# Side-chain changes in a minibinder against a bacterial Rrf2 family protein

This site on a bacterial Rrf2 family protein posed a problem of mixed chemistry. Its largely helical surface placed isoleucine, leucine, valine and tyrosine among serines, a glutamine and several charged side chains. A binder had to cover the nonpolar groups while leaving their polar neighbors with either water or a hydrogen-bonding partner.

Target sequence: MKISAKGRYGIAAMVYLARNYDASSPITIISISEHLGISKIYLEQVFSLLKRSNLVNSIKGSQGGYQLSRHPREISAYDILSSIEISLIEKTGPASEKMDQLNHILAREVFNVLDKSIYETLNAISLEDLLTALDREESNENLMYFI

Starting minibinder, 77 residues: HHIDTSNMSQEEVKALLRRLFAQREYRQVVDVVEQVFRRLGDGADKHFLYFGLDIHDAAKERLREIAIANGEPPNNQ

A model of the two together, with the target as the first chain:
């Protein structure tokens, strides 16, 4: 299974917001666009999807931007990817209308099992987990420089 | 010629983008998507957003593959 570019950018944007998690100052779209190296127009539409899923709040005005709607430990990789990746929320349709028994068995034994595994795996990874892992890697790199 | 999408329905835009992609007009796909996103702003239909972001990504990937096949470094136009 391959996560799309928009899914990867959505996760990266949310990690960037989590690193700057401070309710006093939203992060501008321009700052995020420069950090990710993608167009502002594209990023605005990614954030539109994240906002509709209540993962971010938009703040209007010259000091406006985006901030997380809740603490990073309350946001999972599933929350982020399901807002952006239609393949995570779209049910697999029947193989044939004339094959009701087969369609039912495929749904029960294969498709629903896979969907549940994807949910459980991704929902177990919080945005805070990703931030902690990133901070650990940065600390390890700093220790390497002082030898 | 600039492609004018201002009077096109969402389904007409999707059909145009599919046609341009099939014709290997990848730069036009990117330009049309961004033109439409700029016009629609924050109110666009969610399913159109999924489609638009996906075909934009696919077109940019194809442009990158073409550039590599032509011996161009990344970011060399």
């Amino acid at each position: 299974m391959k996560i799309s570019a928009k899914g990867r950018y959505g996760i990266a944007a949310m990690v960037y917001l989590a690193r700057n998690y401070d309710a006093s100052s939203p992060i501008t779209i321009i700052s995020i666009s420069e950090h990710l190296g993608i167009s502002k127009i594209y990023l605005e539409q990614v954030f539109s999807l994240l906002k509709r899923s209540n993962l971010v709040n938009s703040i209007k005005g010259s000091q406006g931007g985006y901030q997380l709607s809740r603490h990073p430990r309350e946001i999972s990789a599933y929350d982020i990817l399901s807002s952006i990746e239609i393949s995570l929320i779209e049910k697999t349709g029947p193989a044939s209308e004339k094959m009701d028994q087969l369609n039912h068995i495929l749904a029960r034994e294969v498709f629903n099992v896979l969907d549940k595994s994807i949910y459980e795996t991704l929902n177990a990874i919080s945005l805070e987990d990703l931030l902690t892992a990133l901070d650990r890697e940065e600390s390890n790199e700093n220790l390497m420089y002082f030898i | 010629h600039h492609i004018d999408t201002s009077n096109m329905s969402q389904e007409e835009v999707k059909a145009l983008l599919r046609r341009l992609f099939a014709q290997r007009e990848y730069r036009q796909v990117v330009d049309v998507v961004e033109q439409v996103f700029r016009r629609l702003g924050d109110g666009a239909d969610k399913h159109f957003l999924y489609f638009g972001l996906d075909i934009h990504d696919a077109a940019k990937e194809r442009l990158r593959e073409i550039a590599i096949a032509n011996g161009e470094p990344p970011n060399n136009q």

All structures and binding outcomes here were computed, not measured. Each step was made on the parent, meaning the best design up to that point, and was judged against it.

1. D42N changed a binder loop aspartate that formed a hydrogen bond with target Ser48, a salt bridge with Lys51 and a backbone hydrogen bond with Arg52. The change was predicted to be tolerated, with no real gain, and the parent stayed. Asn42 kept only the backbone bond. The carboxylate's interactions therefore seemed to be worth little, as is common where water competes for polar groups.

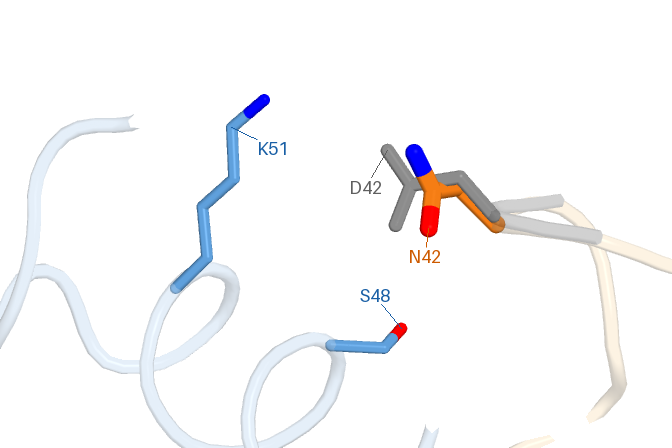
D42N is shown near target Ser48 and Lys51, with the old side chain in gray, the new one in orange and target residues in blue. Throughout, dashed lines are the polar contacts of just the one model drawn; only those that persist from model to model count as bonds in the text.

2. Y50S replaced a tyrosine in binder helix 3 that lay against target Leu49, Ile84 and Ile86 and hydrogen-bonded to the Ser83 backbone. This was computed to be favorable, and the variant became the parent. Ser50 touched only target Ile86, but binder Lys46 and His47 now reached that residue too, and Lys46 took over the bond to Ser83. Binder Asp42 lost its salt bridge. Removing the large ring may have let this end of the helix settle more closely against the target.

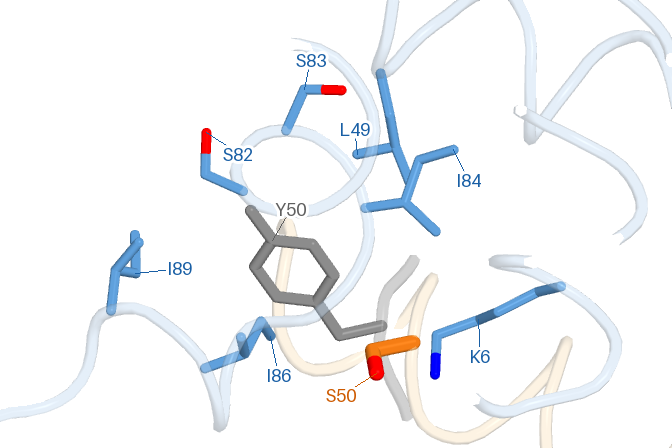
Y50S is shown with target Leu49, Ser83, Ile84 and Ile86 among the surrounding residues.

3. A44T added a hydroxyl and a methyl to a binder loop alanine whose backbone hydrogen-bonded to target Arg52. The predicted effect was neutral, so alanine was retained. Thr44 made the same bond and nothing more, suggesting that a small branched side chain could fit without contributing.

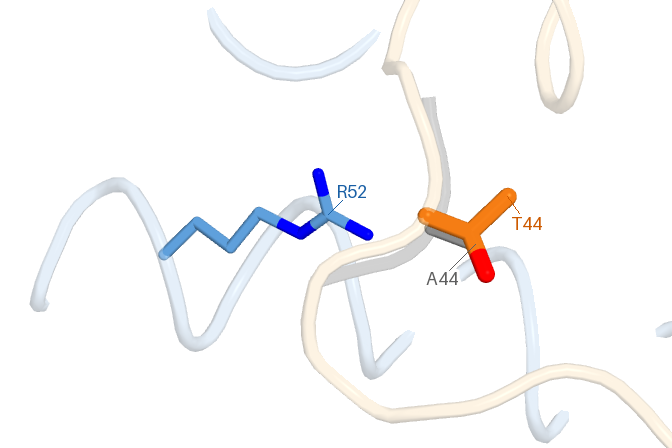
A44T is shown beside target Arg52.

4. D57T removed a charge from binder helix 3, where the aspartate contacted target Ala5 and Tyr42 and hydrogen-bonded to the latter. Threonine was predicted to be tolerated but did not displace the parent. It preserved the Ala5 contact and the hydrogen bond while giving up the packing against Tyr42. A negative charge appeared unnecessary here.

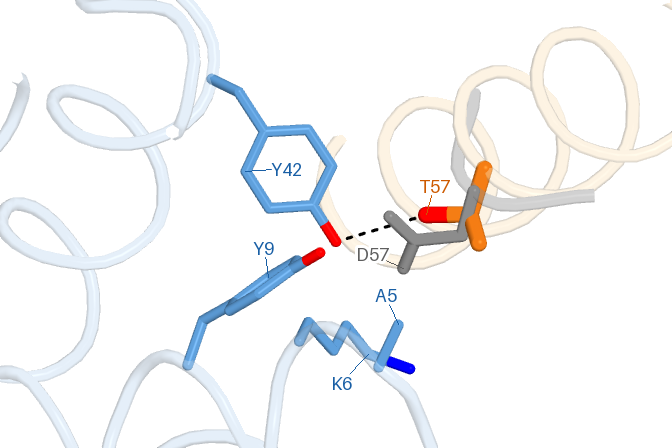
D57T is shown with target Ala5, Lys6, Tyr9 and Tyr42.

5. A44N/K46E altered binder Ala44, with its backbone bond to target Arg52, and binder Lys46, which rested on target Leu49 and Ile86 and bonded to the Ser83 backbone. The pair was predicted to be severely damaging and was dropped. Asn44 kept the Arg52 bond, whereas Glu46 held only the Leu49 contact. Glutamate cannot donate a hydrogen bond to a backbone carbonyl as lysine can, but the cost could have come from either change.

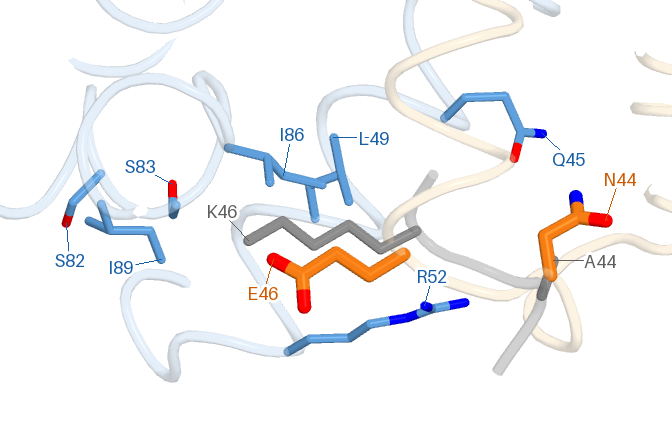
A44N/K46E is shown with target residues including Leu49, Arg52, Ser83 and Ile86.

6. A44Y put an aromatic ring on the binder alanine that met target Arg52 through its backbone. The computed result was strongly unfavorable, leaving the parent in place. The Arg52 bond survived, but the ring gained no contact, and binder Lys46 lost its bond to target Ser83. Since threonine had fitted, the greater bulk may have disturbed the junction between the loop and helix 3.

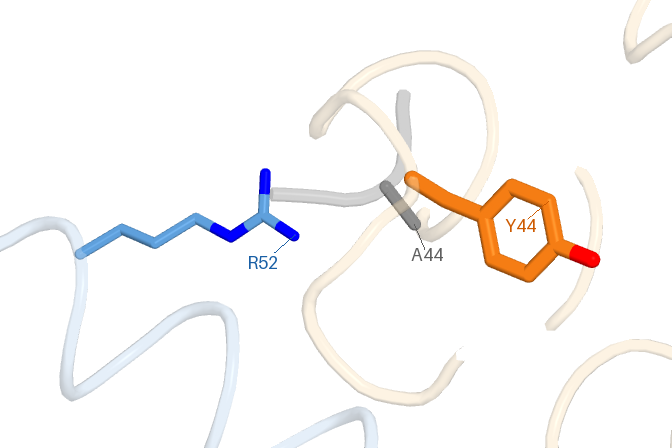
A44Y is shown next to target Arg52.

7. K46M exchanged the binder lysine that touched target Leu49 and Ile86 and bonded to Ser83 for an uncharged chain of similar reach. It was predicted to be tolerated, with no advantage, and was not carried forward. Met46 lacked the hydrogen bond but contacted target Leu49, Ile84, Ile86 and Ile89. Broader nonpolar contact plausibly made up for the missing polar one.

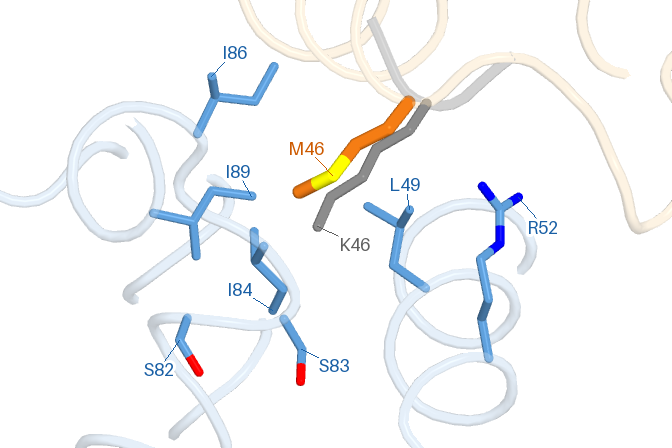
K46M is shown with target Leu49, Ser83, Ile84, Ile86 and Ile89 among its neighbors.

8. A44L/H47N changed the binder alanine bonded to target Arg52 together with the helix 3 histidine that leaned on target Ile86. The combination was computed to be highly unfavorable and was set aside. Leu44 retained the backbone bond, Asn47 only grazed Ile86, and the bond from binder Lys46 to target Ser83 disappeared. Added loop bulk and poorer cover of Ile86 were both possible causes, which this step could not separate.

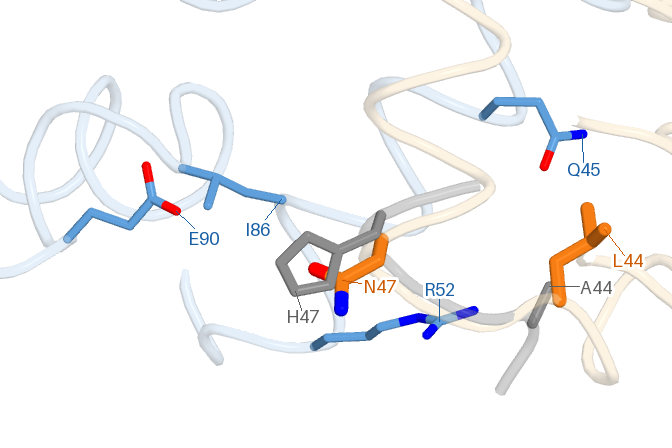
A44L/H47N is shown with target Gln45, Arg52, Ile86 and Glu90.

9. G43W placed an indole on a binder loop glycine that had only glancing contact with target Arg52. This change was predicted to be damaging, and the parent stood. Trp43 found no lasting partner. Binder Lys46 lost its interactions with target Leu49 and Ser83, and binder Leu53 drew away from target Val46. Accommodating the large ring probably shifted helix 3.

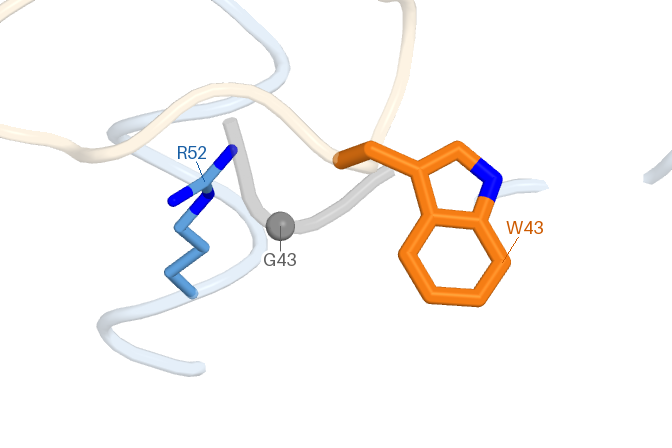
G43W is shown near target Arg52.

10. H47F swapped the binder histidine lying against target Ile86 for a wholly nonpolar ring. The swap was computed to be unfavorable and was not kept. Phe47 still touched Ile86, but binder Lys46 no longer bonded to target Ser83, nor did binder Leu53 reach target Val46. The fit of the surrounding helix seemed to matter more than extra hydrophobicity.

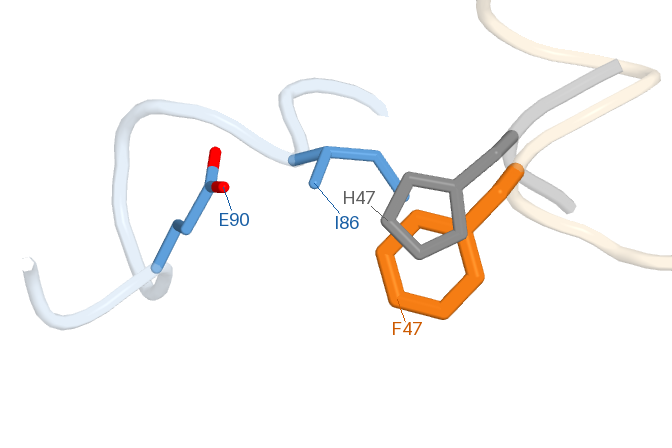
H47F is shown with target Ile86 and Glu90.

11. F37L shortened a residue in binder helix 2 whose ring covered target Ile41 and Gln45. Predicted to be very damaging, it left the parent unchanged. Leu37 contacted Gln45 and made a backbone hydrogen bond to it, but missed Ile41. Binder Leu53 and Asp54 also lost packing against target Val46 and Lys6, respectively. The broad phenyl ring apparently spanned a surface that leucine could not.

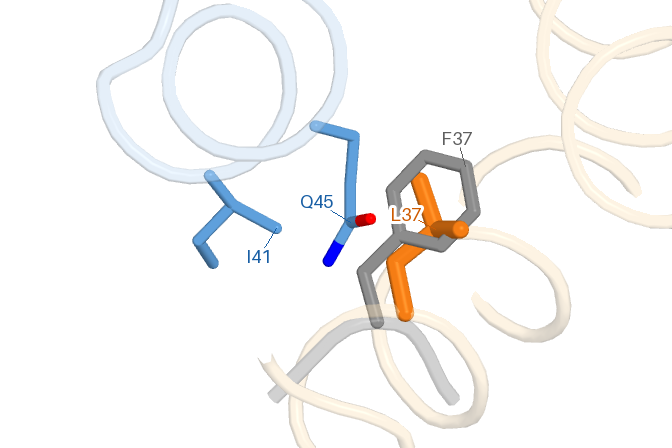
F37L is shown with target Ile41 and Gln45.

12. A44L, this time alone, enlarged the binder alanine whose backbone bonded to target Arg52. It was computed to be strongly unfavorable and was discarded. Again the Arg52 bond persisted while the bond between binder Lys46 and target Ser83 was lost. Leucine was thus enough to produce a large setback like that of step 8. Together with the tyrosine and threonine results, this pointed to a size limit at position 44.

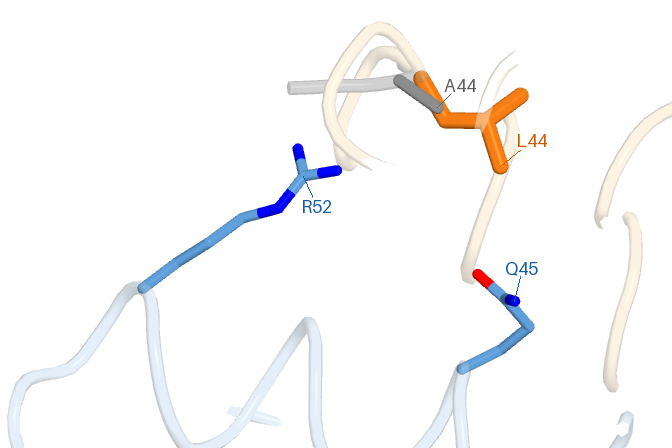
A44L is shown beside target Gln45 and Arg52.

13. R38I replaced a binder helix 2 arginine that rested against target Ile41. Isoleucine was predicted to be damaging, so arginine remained. Ile38 still met Ile41, and the only loss was the bond from binder Lys46 to target Ser83. The local contacts did not explain the result, although β-branched residues generally suit helices less well than arginine does.

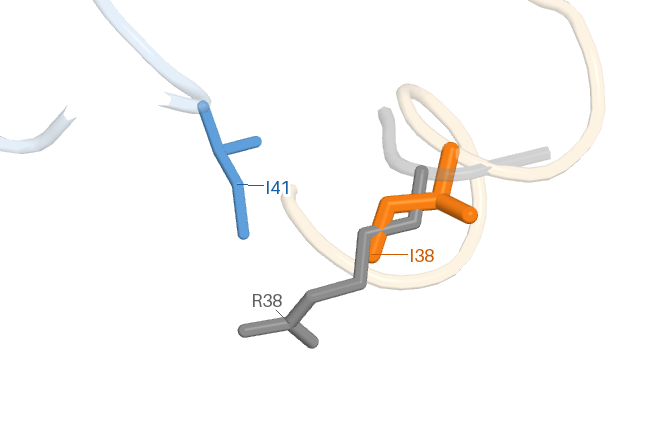
R38I is shown next to target Ile41.

14. L53Y introduced a phenol at a binder helix 3 leucine nestled among target Lys6, Tyr42, Gln45 and Val46. The change was computed to be severely unfavorable and was rejected. The variant could not be placed on the target with confidence, so no new contacts could be assigned. Tyrosine may have been too long for the space, or its hydroxyl may have lacked a partner.

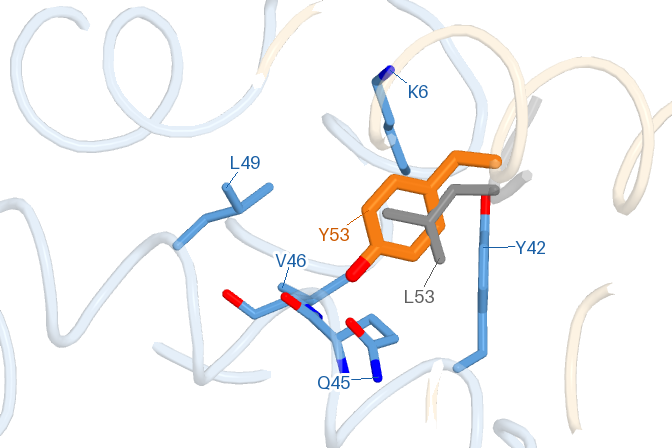
L53Y is shown with target Lys6, Tyr42, Gln45, Val46 and Leu49.

15. G52L added a side chain to a glycine in binder helix 3 that had no consistent contact with the target. It was predicted to be advantageous and joined Y50S in the parent. Leu52 did not engage the target either. Binder Phe37 gained contact with target Tyr42, while binder Leu53 lost target Gln45 and Val46, and binder Asp54 lost packing against target Lys6. These shifts did not clearly account for the gain. Replacing flexible glycine with a good helix former may have steadied the binder itself.

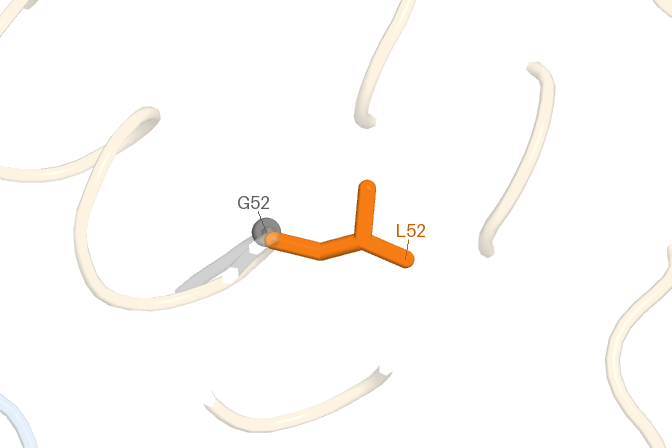
G52L is shown with no target residue near enough to be drawn.

16. F37M/R38I changed neighbors in binder helix 2. Phe37 had contacted target Ile41, Tyr42 and Gln45, with a backbone bond to Gln45, and Arg38 had touched Ile41. Together the changes were computed to be unfavorable, and neither was kept. Met37 preserved everything except the Tyr42 contact, Ile38 stayed on Ile41, and binder Leu53 regained target Gln45. Losing the ring may have mattered, but R38I had carried a cost alone on the earlier parent, so methionine's share was uncertain.

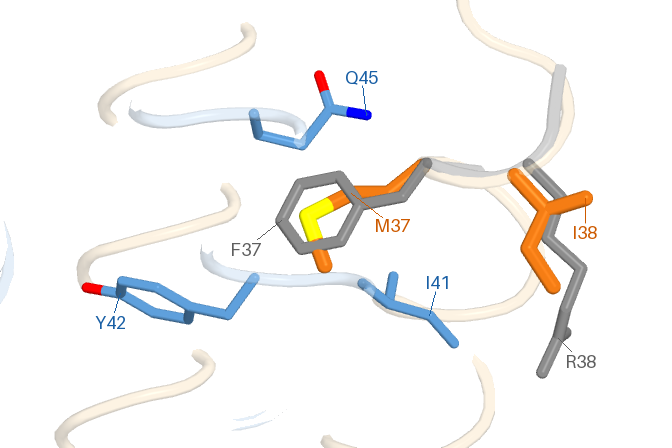
F37M/R38I is shown with target Ile41, Tyr42 and Gln45.

17. H47M/L53F replaced binder His47, which touched target Ile86 and now hydrogen-bonded to Glu90, and binder Leu53, which lay against target Lys6 and Tyr42. The pair was predicted to be damaging, and the parent was retained. Met47 kept Ile86 without the Glu90 bond, while Phe53 added contacts with target Gln45 and Val46. Binder Asp42 recovered its salt bridge to target Lys51, but binder Glu34 left target Ile41. The missing hydrogen bond or crowding by the ring could have outweighed the added contacts.

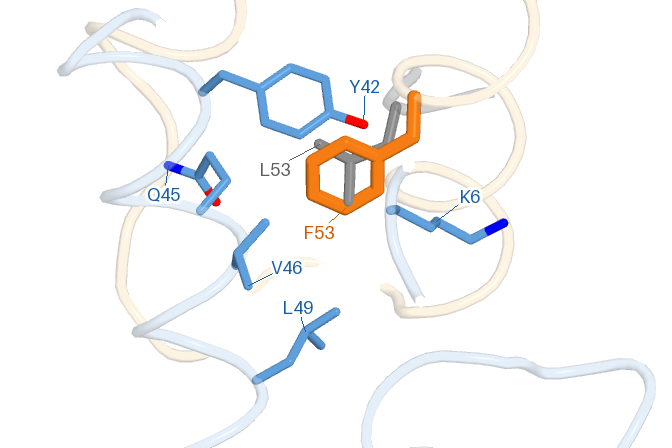
L53F is shown with target Lys6, Tyr42, Gln45, Val46 and Leu49.

18. G43N/D57P changed the binder glycine that brushed target Arg52 and the binder aspartate that contacted target Ala5 and Tyr42 and hydrogen-bonded to that tyrosine. This combination was computed to be favorable and became the parent. Asn43 remained at the fringe of Arg52. Pro57 sat against Ala5 and Tyr42 without the hydrogen bond, and the backbone of binder Leu53 bonded to Tyr42 instead. Proline has no amide hydrogen, so it may have freed the carbonyl one turn earlier for the tyrosine hydroxyl. Neither change was tested alone, however, so the gain belonged to the pair.

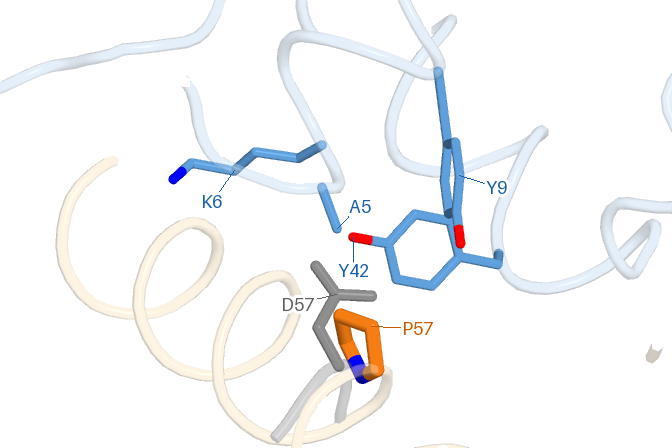
D57P is shown with target Ala5, Lys6, Tyr9 and Tyr42.

The best design overall came from step 18 and carried G43N/Y50S/G52L/D57P. It was predicted to be far more favorable than the starting minibinder, and its interface was modelled with confidence.

Final sequence: HHIDTSNMSQEEVKALLRRLFAQREYRQVVDVVEQVFRRLGDNADKHFLSFLLDIHPAAKERLREIAIANGEPPNNQ

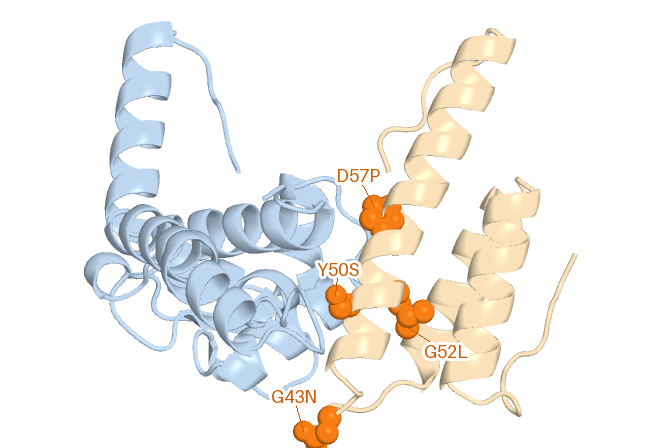
The whole final complex is shown with the target in pale blue, the binder in pale orange and the side chains that differ from the start as orange spheres.

The predictions favored a binder that covered two nonpolar regions of the target with closely fitted side chains. Around target Ile41, Tyr42 and Gln45, they preferred phenylalanine at binder position 37, supported by Glu34 and Arg38 on Ile41. Binder Leu53, His56 and Pro57 gathered around target Tyr42, while binder Asp54 paired with target Lys6. Position 53 was best served by leucine, and position 57 needed no charge.

Around target Leu49 and Ile86, the predictions favored a small serine at binder position 50, with binder Leu49 bridging target Gln45 and Leu49. Position 46 suited a long, flexible chain, either lysine or methionine. Histidine at 47 could both cover target Ile86 and hydrogen-bond to Glu90. The loop's link to target Arg52 came from the binder backbone and went best with alanine or threonine at 44. Away from direct contact, leucine was preferred to glycine at 52.

The predictions argued against tryptophan at 43, leucine or tyrosine at 44, leucine at 37, isoleucine at 38, phenylalanine at 47 and tyrosine at 53. At this interface, they rewarded side chains that appeared to let the helices sit well together more than they rewarded added bulk or hydrophobicity.